Student: The target is a TfoX/Sxy family protein from Chloroflexota: MGKKGARKSSVAAVAAAEMLEALRPVGTISSRSMFGGFGLFDSGTMFAIVDSSGRLFFRVDSNTTERYENAGSKKHKPMPYFEVPVDVLDDDSQLIEWASEAAQVAHAAKTGE

The starting nanobody is: QVQLVESGGGPVEAGGSLRLSCAASGRTSSINYMAWFRQAPGKEREFLSVLRWSDGSTSIADSVKGRFTMSRDPAKITVYLQMNGLKPEDTAVYYCAATSASYIFVAVYSGAYADWGQGTQVTVSS

Modelled complex:
């Protein structure tokens, strides 16, 4: 096995890779380079964005936006995505719950065509 | 609890270089990440760089990529921030922090850190 050298990795790339592992309970999670960062997909439907700074944003709709706003989260303009609060990110069960909600919202938006 | 002591700040002319150091002591076995942040007057604390202690890998914020480099001395439980091509906009208090967070996507947030140094002032004159 080749030597794994210490190298500088983009914050976004490392964050996206970690998120794929952390969100395995949510579904069939994959990532794709885009927007200067990464999109995260559940079964081919995008539900999250990792920006170039490694900050995570989840897909929302009119029913789910309030919990993000109450936490002081910023919107990823102009898209219907809000930054995930750090206390959610640091709690595996909350992270999975909020990610599952975002995936459900994203799937519902897609099936409504 | 982890104690962190920064050093190496000071005045420097634009275009110059500084090397900051941060030595950790105490319950250092709990450290998963060590990071550098900075805070200019009237601004929020800005993430600069993070090092994963398990393998020494580093990640650098885009705003300073190419100019700043993070490294470590594991024997001394010390991290460094090499700052080159300094600009007046780099004037700030520079903070070292340590966390037991499991993920970089947590470790980029200042709110994830319970252990902080007192900070070291960097002043870049034009």

Tutor: All structures and binding outcomes here come from computation, not measurement.

Student: The first trial puts lysine in place of Tyr103 and tyrosine in place of Phe105, numbering the nanobody sequentially. Which way does binding move?

Tutor: Upward, in the prediction, so this becomes the working design. In CDR3, Tyr103 lay against target Glu18 and Ala22, whereas lysine forms a salt bridge with target Asp92. Tyr105 keeps phenylalanine's packing on target Glu18, Met19, Leu89 and Leu95, adding Ala22 but losing a backbone hydrogen bond. Binder Arg52 also pairs with Glu18, and binder Ile60 gains backbone bonds to target Ser9 and Val11. Either change could be responsible.

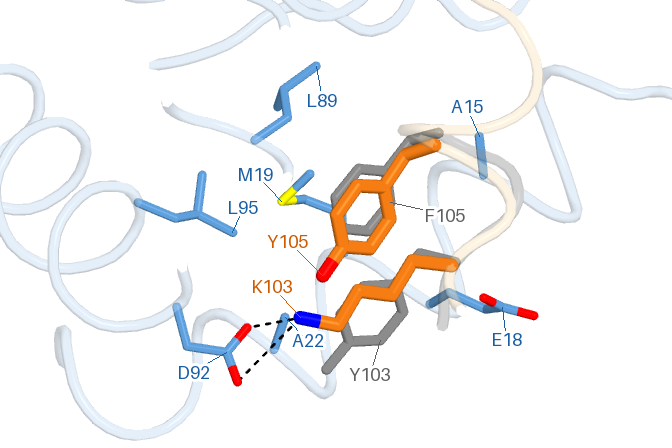
Lys103 and Tyr105 near target Glu18, Met19 and Asp92, with old side chains gray, new ones orange and target residues blue. Dashes in these pictures mark polar contacts in a single prediction; the discussion ignores those that don't recur across predictions.

Student: How do lysine in place of Arg52 and asparagine in place of Ile104 alter recognition?

Tutor: Predicted recognition worsens. In CDR2, lysine fails to keep arginine's salt bridge with target Glu18. Ile104 covered target Val14, Ala15 and Glu18, but polar asparagine packs only on Val14. Either loss could matter.

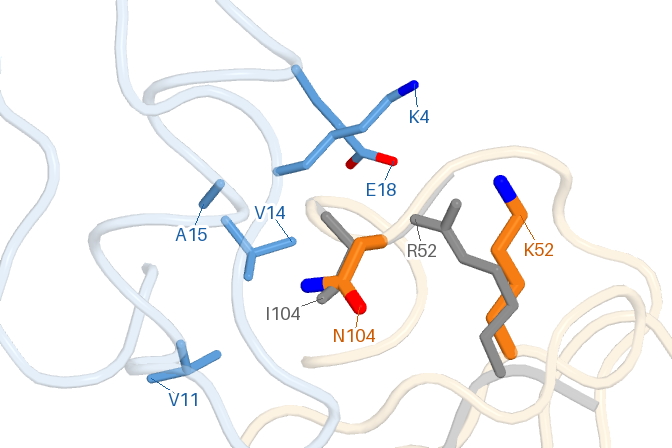
Lys52 and Asn104 with target Val14, Ala15 and Glu18.

Student: Does phenylalanine in place of Tyr109 make the binder less effective?

Tutor: Yes, much less, as modelled. This CDR3 ring still rests on target Arg55, Glu83, Val86 and Leu89, but without the hydroxyl it loses hydrogen bonds to Glu83 and the target's Leu56 backbone. Packing alone seems insufficient here.

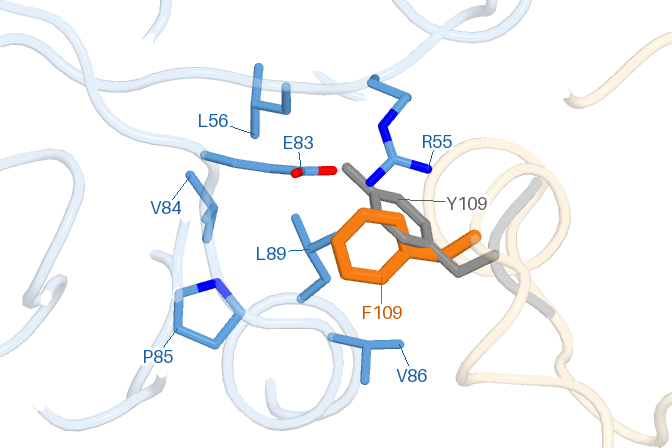
Phe109 with target Arg55, Leu56 and Glu83.

Student: Would I regret ordering serine in place of Asp55?

Tutor: Not really; expected binding is about the same. Neither side chain holds a steady target contact from this CDR2 position. The working design keeps aspartate.

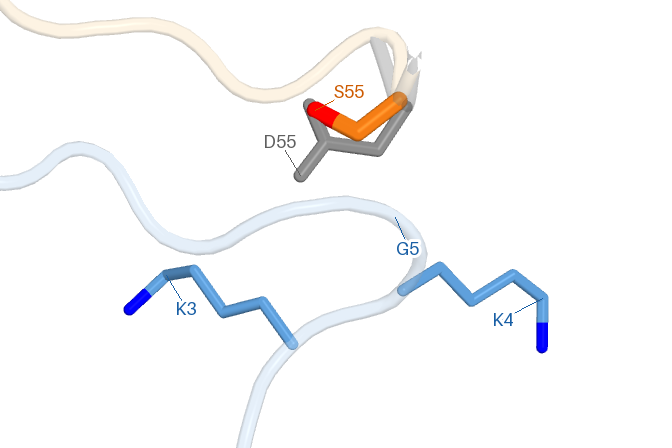
Ser55 with target Lys3, Lys4 and Gly5.

Student: Which direction does binding take with methionine in place of Ile104?

Tutor: Downward, by the prediction. Methionine keeps target Val14, Ala15 and the backbone bond to Glu18, but trades packing on Glu18 for target Val11. Both side chains are nonpolar, so isoleucine's compact, branched shape may fit this helix better.

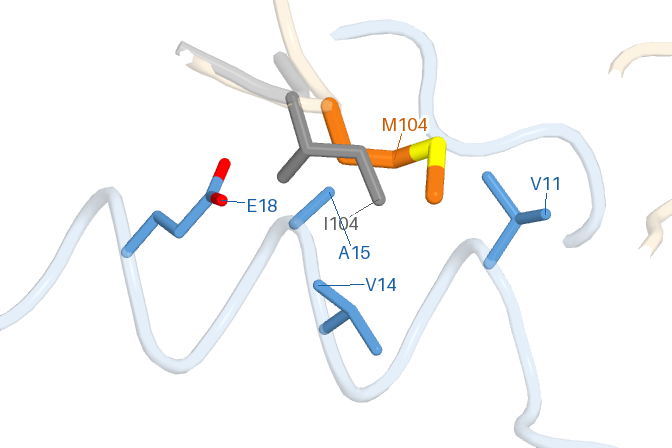
Met104 with target Val11, Val14, Ala15 and Glu18.

Student: What happens to recognition with tyrosine in place of Lys103 and arginine in place of Val106?

Tutor: It is predicted to worsen greatly. Arg106 keeps valine's packing on target Leu89 and Asp90 and adds a salt bridge to Asp90. However, Tyr103 gives up target Asp92 to lie on Glu18, and binder Ile60 loses its backbone bonds. A new salt bridge doesn't guarantee a net gain.

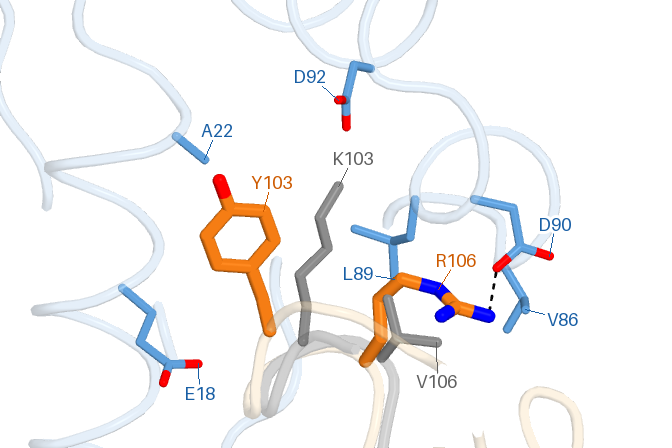
Tyr103 and Arg106 with target Glu18, Asp90 and Asp92.

Student: Is the binder less effective with leucine in place of Lys103?

Tutor: Yes, in the model. Leucine settles against target Glu18 and cannot form the salt bridge with Asp92. This lone change suggests that the positive charge is useful.

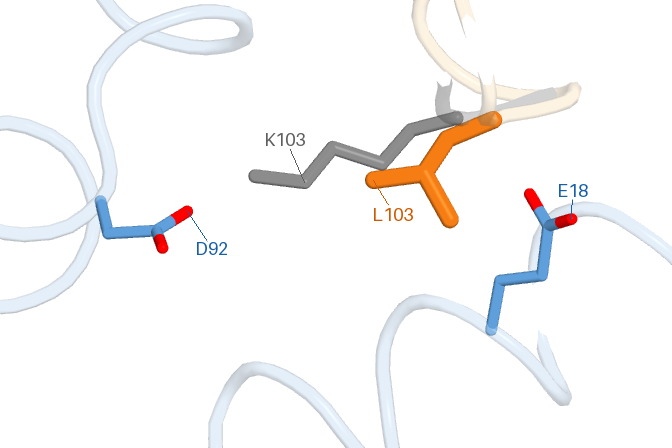
Leu103 with target Glu18 and Asp92.

Student: Is isoleucine in place of Tyr105 an order I'd regret?

Tutor: Probably; computed binding gets worse. Isoleucine keeps target Met19 and Leu89 and reaches Ala15 and Leu56, but stops packing on Glu18, Ala22 and Leu95. Salt bridges from binder Arg52 to target Glu18 and binder Glu44 to target Lys74 also go. A broad ring may fill this site better.

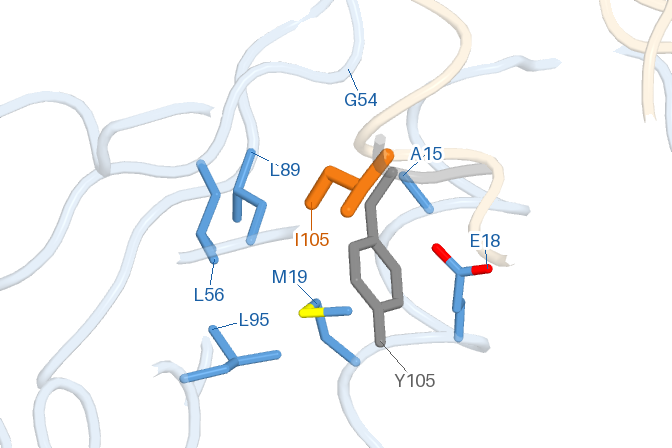
Ile105 with target Ala15, Met19, Leu89 and Leu95.

Student: Where does binding go with tyrosine in place of Gly56 and glycine in place of Ile104?

Tutor: Steeply downward, as predicted. CDR2 position 56 has no steady contact either way. Gly104 keeps the backbone bond to target Glu18 but has no side chain to cover Val14 and Ala15. That is a plausible cause, though the tyrosine may contribute.

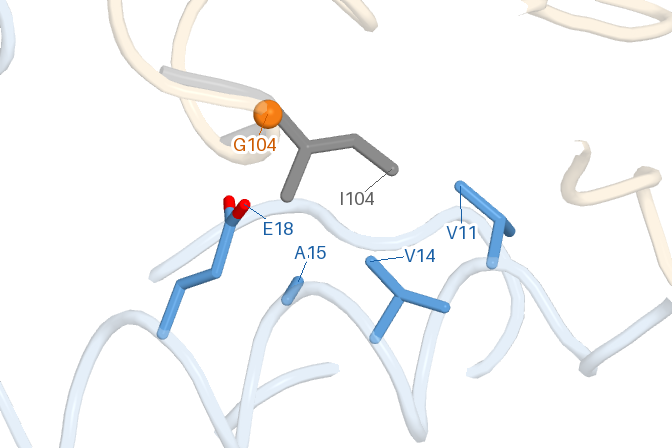
Gly104 with target Val14, Ala15 and Glu18.

Student: How do glutamine in place of Ser59 and aspartate in place of Val108 affect recognition?

Tutor: Modelled recognition is far worse. Ser59 in CDR2 sat against target Val11, while Val108 in CDR3 grazed target Val11 and Ser53 to Arg55. The variant has no reliably predicted binding arrangement, so contacts can't tell us why.

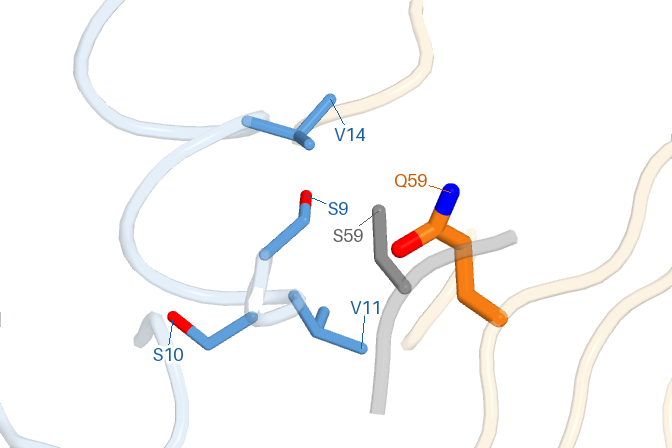
Gln59 with target Ser9, Ser10 and Val11.

Student: Do asparagine in place of Asp55 and histidine in place of Tyr105 reduce effectiveness?

Tutor: Yes, sharply, in the prediction. Position 55 still has no steady partner. Histidine hydrogen-bonds to target Glu18 and the Leu89 backbone, but loses packing on Glu18, Ala22 and Leu95, and binder Arg52 loses its salt bridge. The smaller, polar ring may suit this largely nonpolar site poorly, though its effect isn't isolated.

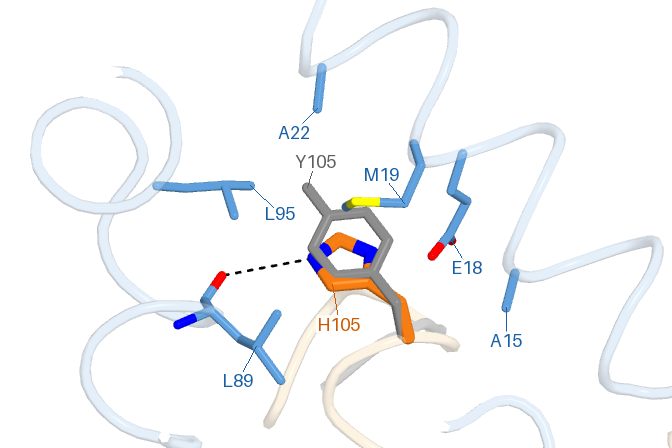
His105 with target Glu18, Met19, Leu89 and Leu95.

Student: Would I be sorry to order leucine in place of Tyr33?

Tutor: No, predicted binding improves, and the working design takes this change. The CDR1 tyrosine only brushed target Glu18, and leucine has no steady contact. Target Ala15 passes from binder Ile104 to Tyr105, and binder Asp62 stops packing on target Ser52. These shifts don't clearly explain the gain.

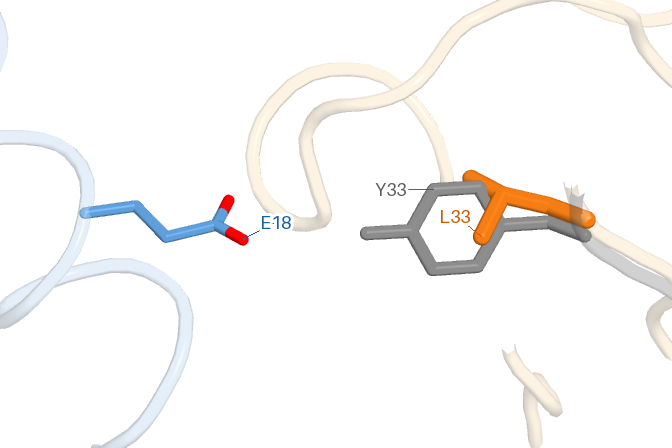
Leu33 with target Glu18.

Student: Does binding move up or down with arginine in place of Ala101?

Tutor: Neither, to any clear extent, in the model. In CDR3, alanine hardly reached target Asp90, while arginine packs on it and forms a salt bridge. The cost of shedding water may offset that attraction. Alanine stays.

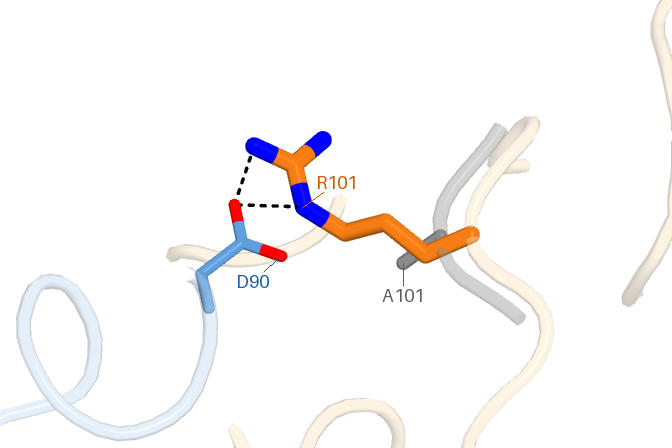
Arg101 with target Asp90.

Student: How does recognition respond to glutamate in place of Ser57 and phenylalanine in place of Tyr109?

Tutor: The prediction is far worse. Neither residue at CDR2 position 57 makes steady contact. Phe109 again lacks the hydrogen bonds to target Glu83 and Leu56, and also leaves Arg55. Its earlier trial suggests it could account for the drop.

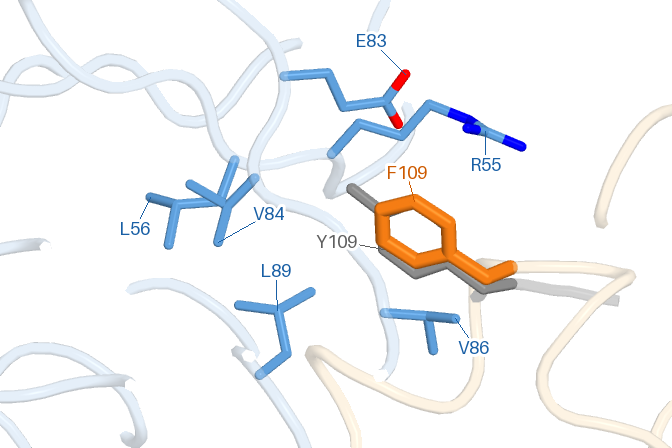
Phe109 with target Arg55, Leu56, Glu83 and Val86.

Student: Is the binder less effective with threonine in place of Val106 and proline in place of Ser110?

Tutor: No, it is expected to be about equally effective. Threonine, shaped like valine, keeps target Leu89 but lets go of Asp90. Proline skims target Arg55, where serine had no steady contact. Neither CDR3 change is carried forward.

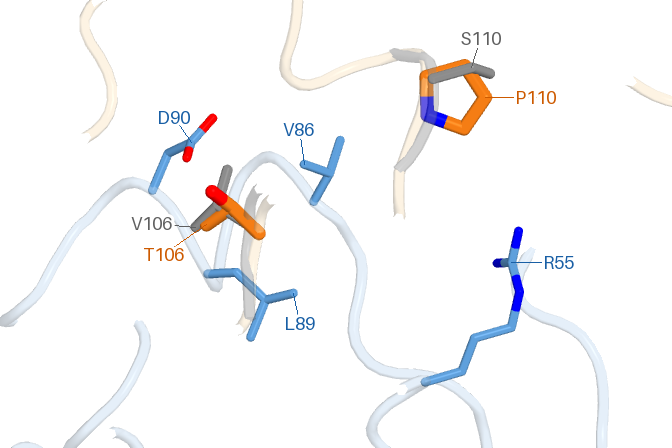
Thr106 and Pro110 with target Arg55, Leu89 and Asp90.

Student: Would I regret ordering glycine in place of Ala101 and arginine in place of Tyr109?

Tutor: No, computed binding improves, and both are kept. Glycine drops a faint contact with target Asp90. Arg109 retains packing on target Glu83, Val86 and Leu89, forms a salt bridge with Glu83 and bonds to the Val84 backbone instead of Leu56. That may outweigh repulsion from nearby target Arg55. Binder Thr58 also gains backbone bonds to target Arg7 and Ser9. The two changes' contributions can't be separated.

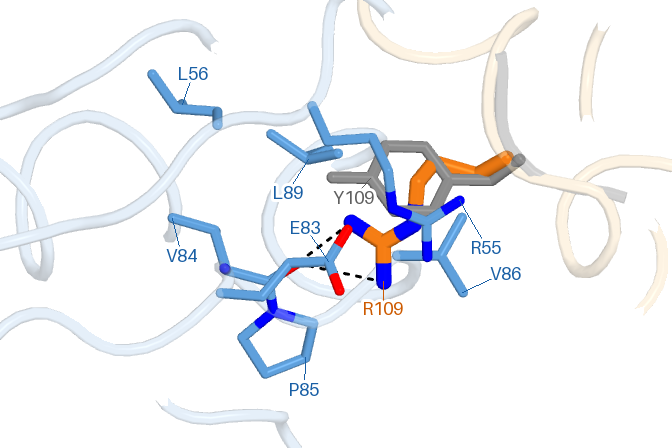
Arg109 with target Arg55, Glu83, Val84 and Val86.

Student: Which design is best overall?

Tutor: That one, with Leu33, Gly101, Lys103, Tyr105 and Arg109. It is predicted to bind far better than the start, with a confidently modelled interface: QVQLVESGGGPVEAGGSLRLSCAASGRTSSINLMAWFRQAPGKEREFLSVLRWSDGSTSIADSVKGRFTMSRDPAKITVYLQMNGLKPEDTAVYYCAATSGSKIYVAVRSGAYADWGQGTQVTVSS

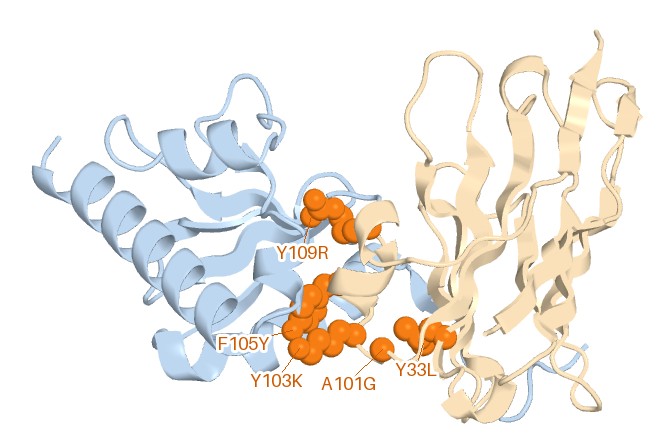
The final complex, with the target pale blue, the binder pale orange and changed side chains as orange spheres.

Student: What does this target want from a binder?

Tutor: The predictions favor a CDR3 that combines nonpolar packing with well-placed polar groups. They prefer lysine at 103 for target Asp92, branched isoleucine at 104 against target Val14 and Glu18, and a large aromatic ring at 105 across target Met19, Ala22, Leu89 and Leu95. Position 109 seems to need both bulk and a hydrogen-bond donor for target Glu83, as tyrosine and arginine provide. In support, binder Arg52 pairs with target Glu18, and binder Thr58 and Ile60 bond to the target backbone between Arg7 and Val11. At binder position 33, leucine is favored over tyrosine.

The predictions argue against an uncharged residue at 103, replacing Ile104, a smaller side chain at 105, phenylalanine at 109, and Gln59 together with Asp108. Extra salt bridges to target Asp90 show no predicted benefit.